Shaping a minibinder against p-nitrobenzoate reductase

The target is p-nitrobenzoate reductase, an enzyme from Lactobacillaceae. Its binding site combines helices rich in alanine and glycine with neighboring loops and strands, and is dotted with charged side chains.

Target sequence: MRKSNHEGAINLTIEQALHQRHSVRQFTDQPVPLATVREILAAAQLAPSWVNSQPYQIHLAMGAPLERVRQQQAAQEAAGTPGTPDLPVMSRHDWSPQAQRNMADWSAGLGDAGKAMGATAAQLYHAPVVLYLTLPKGYSNWSLYDLGALGNSIVLAATDRGLASMTAYQFIKYPQMLRRELAIPADEDIIVGIGLGYRDDQALVNTIRATRMPLDKILTVHD

The starting minibinder, 89 residues long: SSEFLSDEEFKKELKKLLLKYLKKYYGDKGEPIFEIIKASGIDRLSNYVKNILSEKLGKDEFTVDDLEDLFENDPDFLDEYLDEFFDGP

Predicted starting complex, target first:
């Protein structure tokens, strides 16, 4: 049961965490204690990396700094300002045919729940905590792989503690603003953001679930 | 006249072109995608497209031809908007 006698402390099996984790696009205003986020990050640091390189930095935003970021993000979104992410976005037409089909199916299948998606995204999903994961400029492609392992470990450790998460491009659309507001060094590329908080169980946008390809579409056995 | 589009006329023409090109690129999936953008993001898309046109053309008022030329000649802007709008799971 997610709600235990220990407030904010849940113990899941790995299998349960994998099944329960999903992207949450509307958080409640319930505050997340910094100590809880630190516990999540300490657990997530156990993620492997190339020769234990641990090439990343984490910038945690909450409180007034995060609210300033949220306000400026919303203003840029309303103005229609295009994103300028440090990690370039590939045009959909340049992705593999399999990836293009999956992305089209995702976008087309969101239904009524997806109609609120833009409004919550413009407000950073009302997340009370955002983690910005960065890499030093000139990083190895293997460091991107390592950042993915860290990011997934963060969202699973958060799930294990009864928190919800959102890993999203929306958090890193405007890196110049992020560097200014959060004093992020100019020699760090801001790769991905993760929102943390408690899920709003009344929000239709939180009913969105992804499907996955049948395993046989991606698995070839060589025995 | 209808040479330069008012803001409301711009959005109306943008919706028509958006639907046309979403169907062109995504077939049967184009219309569900259009309905989500229409319901949640047309004002933002309108501002986004005006920013792109202003940068490309050096002006702040636009015709139907300006919009049609953008969709026909620079379709990558639509993919970029979709990626910014539709975050992943």
């Amino acid at each position: 049961m997610r709600k235990s006698n220990h407030e904010g402390a849940i113990n899941l099996t790995i299998e349960q965490a994998l099944h329960q984790r999903h992207s949450v696009r509307q958080f409640t205003d319930q505050p997340v204690p910094l100590a809880t986020v630190r516990e999540i990050l300490a657990a997530a640091q156990l993620a492997p990396s190339w020769v234990n390189s641990q090439p990343y930095q984490i910038h945690l935003a909450m409180g007034a700094p995060l609210e300033r970021v949220r306000q400026q993000q919303a203003a840029q979104e309303a103005a229609g300002t295009p994103g300028t992410p440090d990690l370039p976005v590939m045009s959909r037409h340049d992705w593999s045919p399999q990836a293009q089909r999956n992305m089209a199916d995702w976008s087309a299948g969101l239904g009524d729940a997806g109609k609120a998606m833009g409004a919550t995204a413009a407000q950073l999903y009302h997340a009370p905590v955002v983690l910005y994961l960065t890499l030093p400029k000139g990083y190895s492609n293997w460091s991107l792989y390592d950042l993915g392992a860290l990011g997934n470990s963060i969202v699973l450790a958060a799930t294990d503690r009864g928190l919800a998460s959102m890993t999203a491009y929306q958090f890193i659309k405007y890196p110049q603003m992020l560097r200014r507001e959060l004093a992020i060094p100019a020699d760090e590329d801001i790769i991905v953001g993760i929102g943390l908080g408690y899920r709003d169980d009344q929000a239709l946008v939180n009913t969105i679930r992804a499907t996955r390809m049948p395993l046989d579409k991606i698995l070839t056995v060589h025995d | 006249s209808s040479e330069f589009l008012s803001d409301e006329e711009f959005k109306k023409e943008l919706k028509k072109l958006l639907l046309k090109y979403l169907k062109k690129y995504y077939g049967d999936k184009g219309e569900p995608i259009f309905e989500i953008i229409k319901a949640s993001g047309i004002d933002r898309l309108s501002n986004y497209v005006k920013n792109i046109l202003s940068e490309k053309l050096g002006k702040d008022e636009f015709t139907v031809d300006d919009l049609e030329d953008l969709f026909e000649n620079d379709p990558d802007f639509l993919d970029e908007y979709l990626d910014e709008f539709f975050d992943g799971p």

All structures and binding effects here are computed, with nothing measured experimentally. Each variant is built from the best design so far, the incumbent, and compared with it.

The first variant, Ile36Tyr + Arg44Tyr + Phe86Gln, is predicted to destabilize the complex severely. Binder Tyr44 still touches target Glu77 but cannot keep arginine's salt bridge, while binder Gln86 hydrogen bonds to target Ser107 and gives up the hydrophobic contact with Leu110. Either loss could contribute, and the starting design stays.

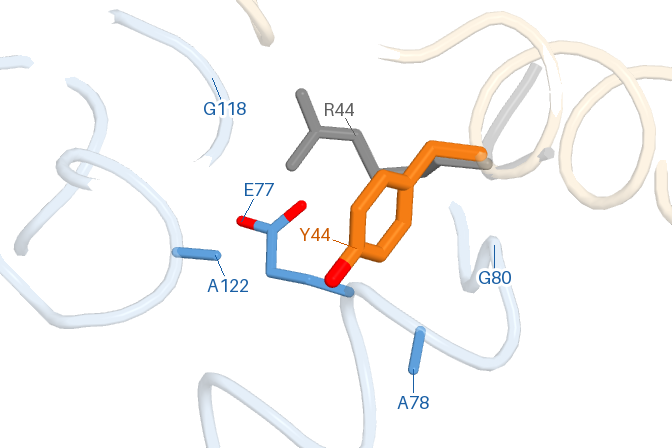
Arg44Tyr beside target Glu77 and Ala78, with the old side chain gray, the new one orange and target residues blue. These views use one predicted model apiece and draw its polar contacts as dashes; only those that persist from model to model count as bonds in the text.

Tyr25Phe + Asp79Glu + Leu82Ile + Asp83Gly is predicted to be neutral and is not kept. The binder loses Asp79's hydrogen bonds to target Ser91 and His93, and Asp83's salt bridge to target Arg92. Closer contact between binder Ile82 and that arginine may compensate.

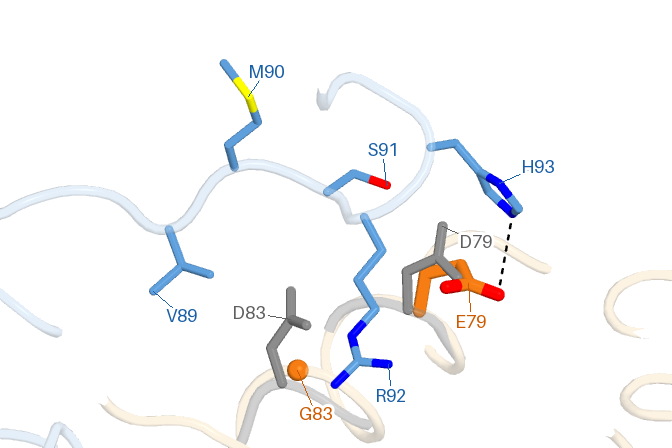
Asp79Glu + Asp83Gly near target Ser91, Arg92 and His93.

Lys29Phe + Phe85Asp gives a predicted loss. Binder Phe29 lies against target Ala104 and Ala108 as the lysine did, but has no charge to pair with Asp105. Binder Asp85 loses the ring's contact with target Gly118, a surface that offers a carboxylate little. The incumbent remains.

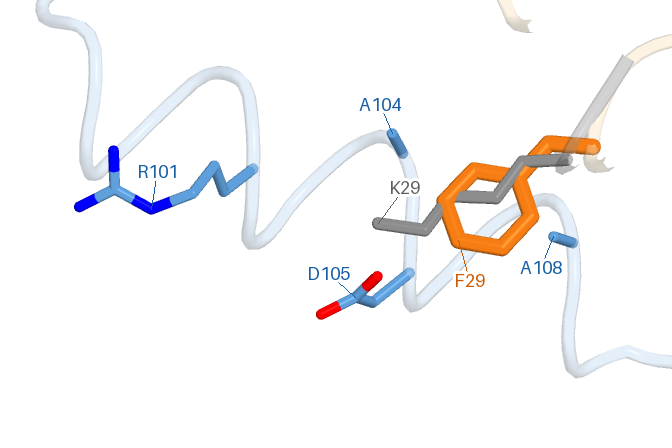
Lys29Phe beside target Ala104, Asp105 and Ala108.

For Ile36Leu + Arg44Gln + Phe86Thr + Pro89Trp, the prediction is little change, so the incumbent stands. Binder Trp89 reaches target Thr167, Ala168 and Val192, and forms a main-chain hydrogen bond with Thr167. These strand contacts may offset the loss of binder Arg44's salt bridge, Phe86's packing and hydrogen bonds elsewhere in the tail.

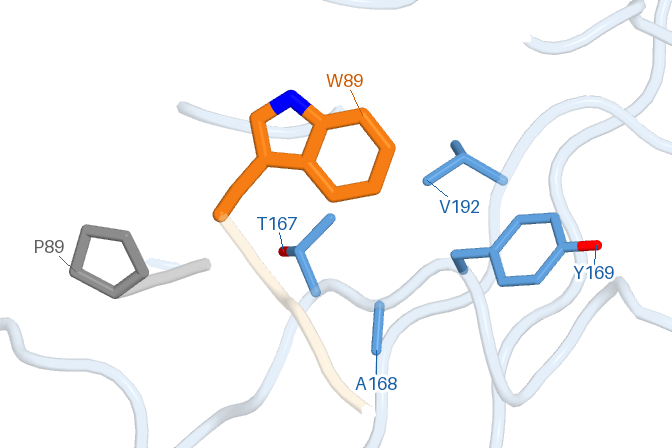
Pro89Trp among target Thr167, Ala168 and Val192, with the old binder overlaid on the new pose.

Tyr25Arg + Glu80Arg + Asp83Asn is predicted to stabilize the complex and becomes the incumbent. Binder Asn83 replaces the salt bridge to target Arg92 with a hydrogen bond, touches target Val89 and bonds to the backbone of Met90. An amide can both donate and accept hydrogen bonds, which may suit this loop. Binder Arg25 also trades target His93 for a hydrogen bond to Gln100, and binder Arg80 has no lasting contact, so no single substitution can take the credit.

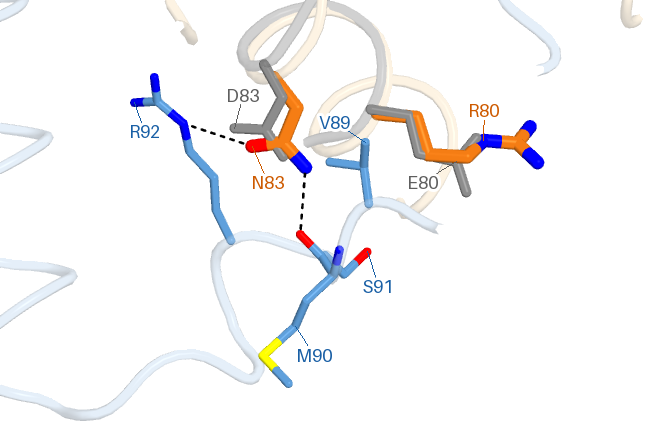
Asp83Asn + Glu80Arg with target Val89, Met90 and Arg92.

With Tyr26Asp + Ile36Met + Tyr48Gln + Phe86Gln comes a large predicted loss, and the variant is dropped. The binder cannot be placed reliably, leaving its new contacts unknown. The replaced rings had covered target Ala104, Pro82 and the patch around Trp106 and Leu110, so lost hydrophobic packing is a plausible cause.

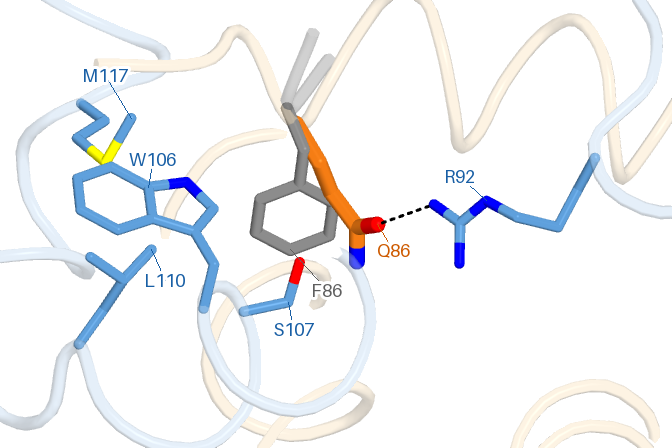
Phe86Gln with target Trp106, Ser107, Leu110 and Met117.

Ser40Tyr + Glu84Phe is predicted to be deleterious and is set aside. Binder Ser40 had hydrogen bonded to the target backbone at Lys115 and Gly118. The bulkier tyrosine bonds to target Glu77 instead, perhaps displacing binder Arg44, which loses its salt bridge there. Binder Phe84 finds new packing but forfeits glutamate's polar links to target Gly83 and Lys173.

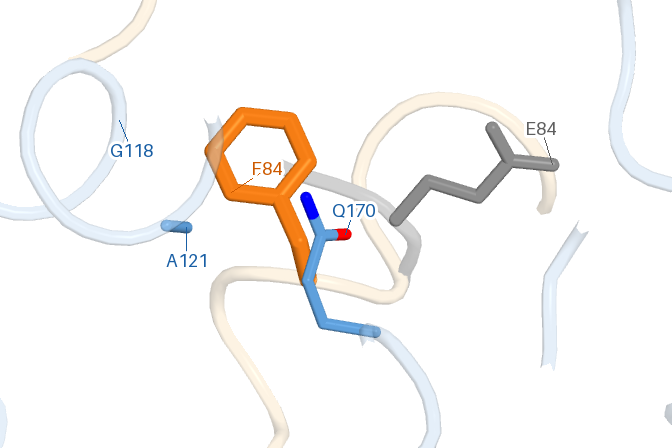
Glu84Phe near target Gly118, Ala121 and Gln170, with the old binder overlaid on the new pose.

Ile36Gln + Ser40Leu + Arg44Asn + Pro89Asn is predicted to destabilize the complex greatly, and the incumbent holds. No dependable binding arrangement emerges. Binder Ile36, Ser40 and Arg44 had together followed the target from Leu110 to Gly118, and changing their size and polarity at once may spoil that fit.

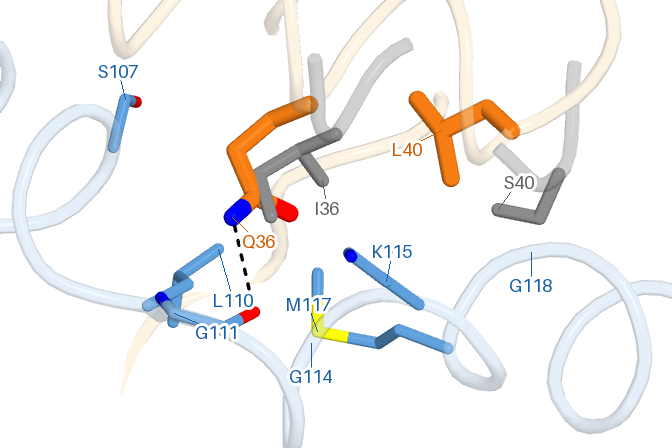
Ile36Gln + Ser40Leu with target Leu110, Gly114, Lys115 and Gly118.

Next, Ile33Val + Asn51Leu + Asp76Glu + Glu84Leu brings a steep predicted loss and is discarded. Binder Val33 keeps its neighbors and Glu76 only grazes the target, which casts suspicion on the leucines. Binder Leu51 cannot reproduce the hydrogen bonds to the backbone of target Ala79 and Gly80, and binder Leu84 loses the links to target Gly83 and Lys173.

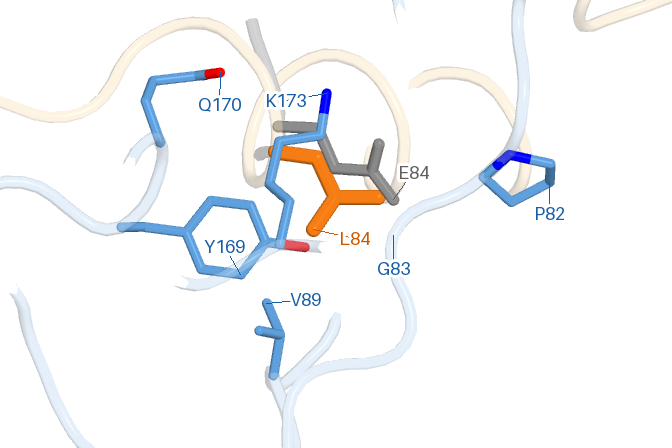
Glu84Leu among target Gly83, Tyr169, Gln170 and Lys173.

Pro32Val + Ser40Tyr + Asn47Tyr + Asn51Thr is predicted to be strongly deleterious and goes no further. Replacing the binder's asparagines removes hydrogen bonds to the target backbone from Ala78 to Gly80. Binder Tyr40 again bonds to target Glu77 while binder Arg44 loses its salt bridge, suggesting that a large ring here disturbs its neighbors.

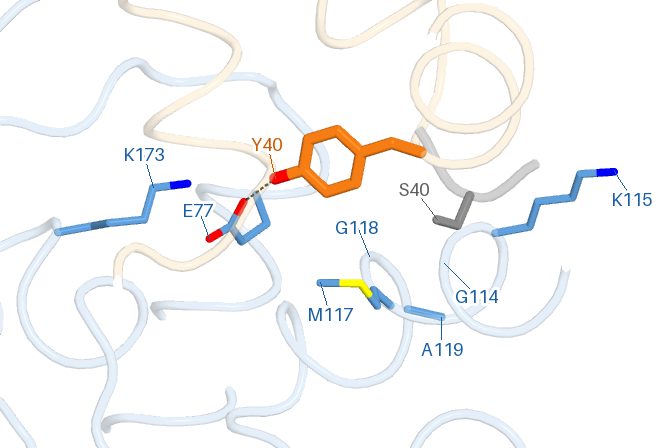
Ser40Tyr with target Glu77, Lys115 and Gly118.

Asp79Tyr + Asn83Thr yields a predicted loss, leaving the incumbent in place. Binder Tyr79 rests against target Arg92 and His93 but no longer hydrogen bonds to the histidine. Binder Thr83 still touches target Val89 without bonding to Met90 or Arg92, perhaps because its polar group has less reach.

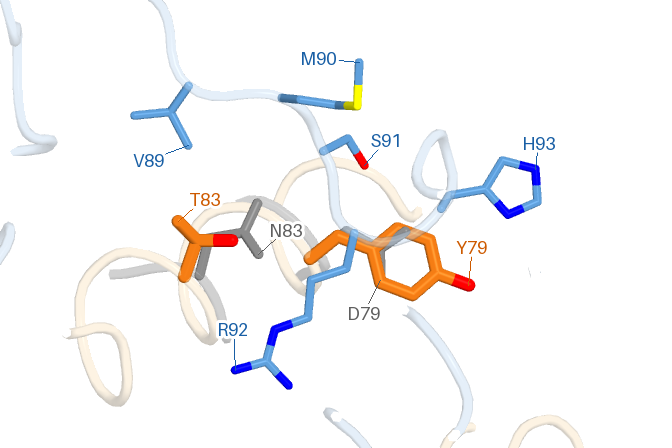
Asp79Tyr + Asn83Thr along target Val89 to His93.

For Ile36Arg + Asp79Pro, the predicted loss is large, and neither substitution is kept. The binder's position is too uncertain to read contacts from. Arginine puts a charge where binder Ile36 met target Leu110, and proline may distort the binder's last helix, so either could be responsible.

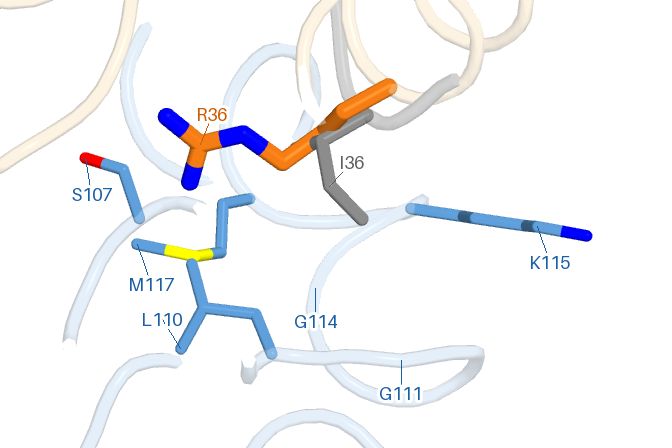
Ile36Arg with target Leu110, Gly111 and Gly114.

Arg25Tyr + Asp87Gly is predicted to be beneficial and takes over as incumbent. The restored binder Tyr25 drops the hydrogen bond to target Gln100. Binder Gly87 gives up a salt bridge to target Arg92 and merely brushes Tyr169 and Gln170. Although binder Ile36 now reaches target Met117, the contacts do not readily explain the gain. Glycine may let the tail settle with less strain.

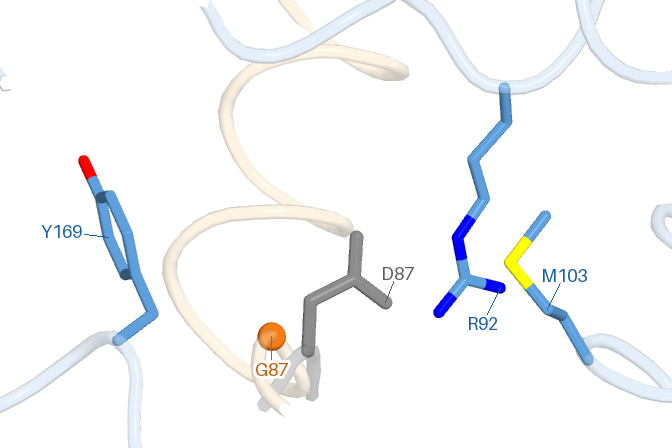
Asp87Gly near target Arg92, Met103 and Tyr169.

Ile42Gly + Asn51Val + Arg80Gln + Asn83Asp leaves predicted stability about level and is not adopted. Binder Asp83 regains the salt bridge to target Arg92 but loses the bond to Met90. Binder Val51 swaps its hydrogen bonds for contact with target Pro82, and binder Ser40 loses its bonds to the target backbone. Those bonds appear dispensable in this combination.

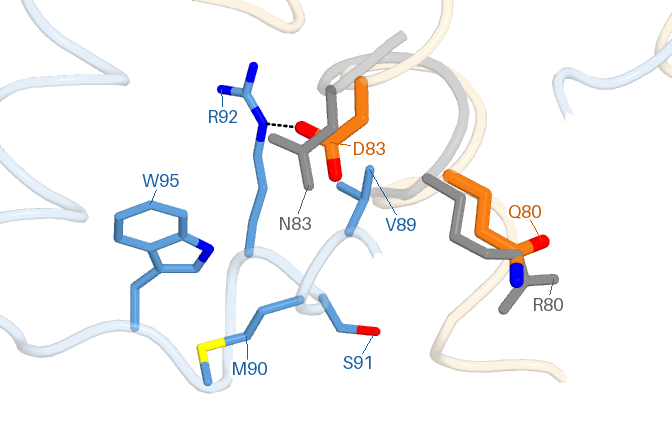
Asn83Asp + Arg80Gln with target Val89, Met90 and Arg92.

Leu82Val + Phe86Lys is predicted to destabilize the complex sharply and is rejected. Binder Lys86 loses the ring's contacts with target Leu110 and Met117 and brings a positive charge close to target Arg92. Repulsion and poorer packing are likely contributors, though the shorter binder Val82 also withdraws from that arginine.

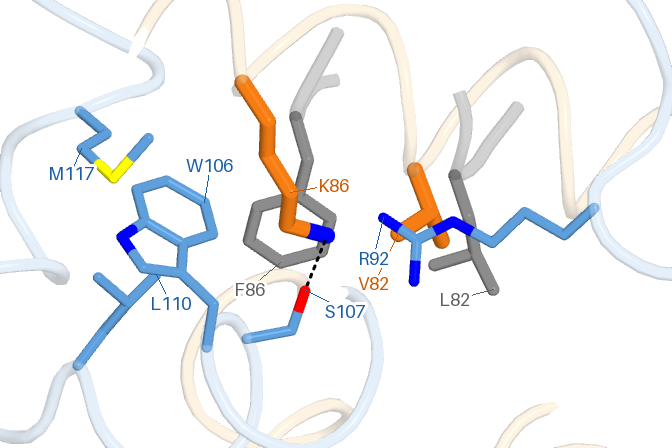
Leu82Val + Phe86Lys with target Arg92, Trp106, Leu110 and Met117.

Phe4Asp + Leu17Glu + Gly88Asp + Pro89Phe produces a predicted gain and becomes the incumbent. Binder Asp88 forms a salt bridge with target Arg25 and touches Met166 and Ala168, where glycine did little. Binder Phe89 keeps proline's contact with target Thr167, reaches Val192, and hydrogen bonds through its backbone to target Ser23 and Thr167. Unlike proline, it has a backbone NH to offer a strand. Binder positions 4 and 17 make no lasting target contact, so the tail is the likelier explanation, though it is not tested alone.

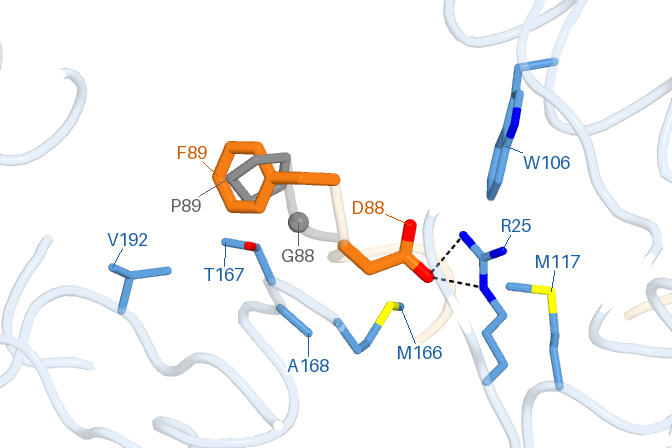
Gly88Asp + Pro89Phe among target Arg25, Met166, Thr167 and Val192.

Arg44Met + Ser54Lys is predicted to be neutral, so the incumbent stays. Binder Met44 lies against target Glu77 and Gly80, without arginine's salt bridge or its hydrogen bonds to target Thr81 and Tyr174. In possible compensation, a positive charge near target Lys173 disappears, and binder Glu84 recovers the salt bridge to that lysine, lost in the previous variant. Binder Lys54 makes no lasting contact.

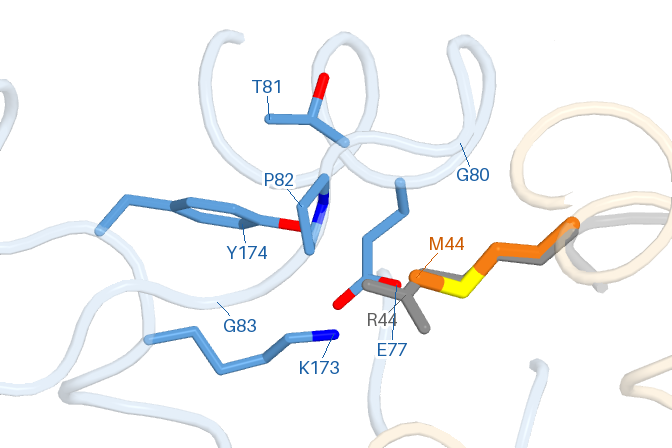
Arg44Met with target Glu77, Gly80, Lys173 and Tyr174.

The best design carries Phe4Asp + Leu17Glu + Glu80Arg + Asp83Asn + Asp87Gly + Gly88Asp + Pro89Phe. It shows a large predicted gain over the start, with a confidently modelled interface.

Final sequence: SSEDLSDEEFKKELKKELLKYLKKYYGDKGEPIFEIIKASGIDRLSNYVKNILSEKLGKDEFTVDDLEDLFENDPDFLDRYLNEFFGDF

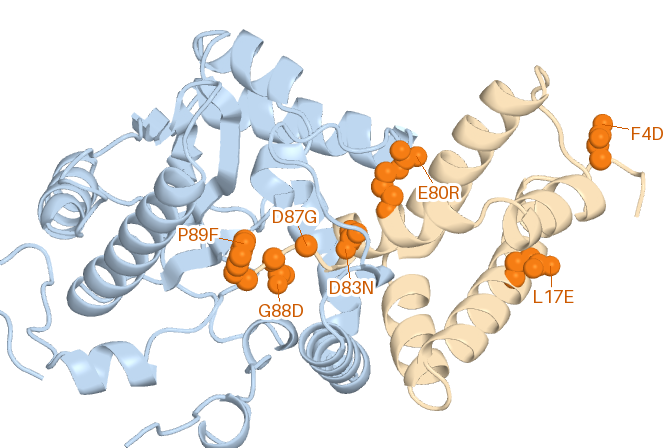
The whole final complex, with the target pale blue, the binder pale orange and side chains that differ from the start as orange spheres.

The predictions favor a hydrophobic center with polar groups around it, although every lesson comes from substitutions made in groups. At the center, binder Ile36 and Phe86 cover target Leu110 and Met117. Leucine at 36 and threonine at 86 are tolerated alongside an aromatic tail tip, but glutamine or a positive charge at either position accompanies large predicted losses.

Around that center, the favored binder has a small Ser40, a Glu84 and an Asn47 that bond to the target backbone, and a Lys29 paired with target Asp105. Its Asp79 and Asn83 suit the stretch around target Arg92, though some alternatives are tolerated there, as at binder positions 44 and 51. The favored tail has a flexible Gly87, an acidic Asp88 facing target Arg25, and an aromatic residue 89 against the target's strands. The predictions argue against bulk at binder position 40, hydrophobic replacements at 84, proline in the last helix, and stripping several aromatic rings from the interface at once.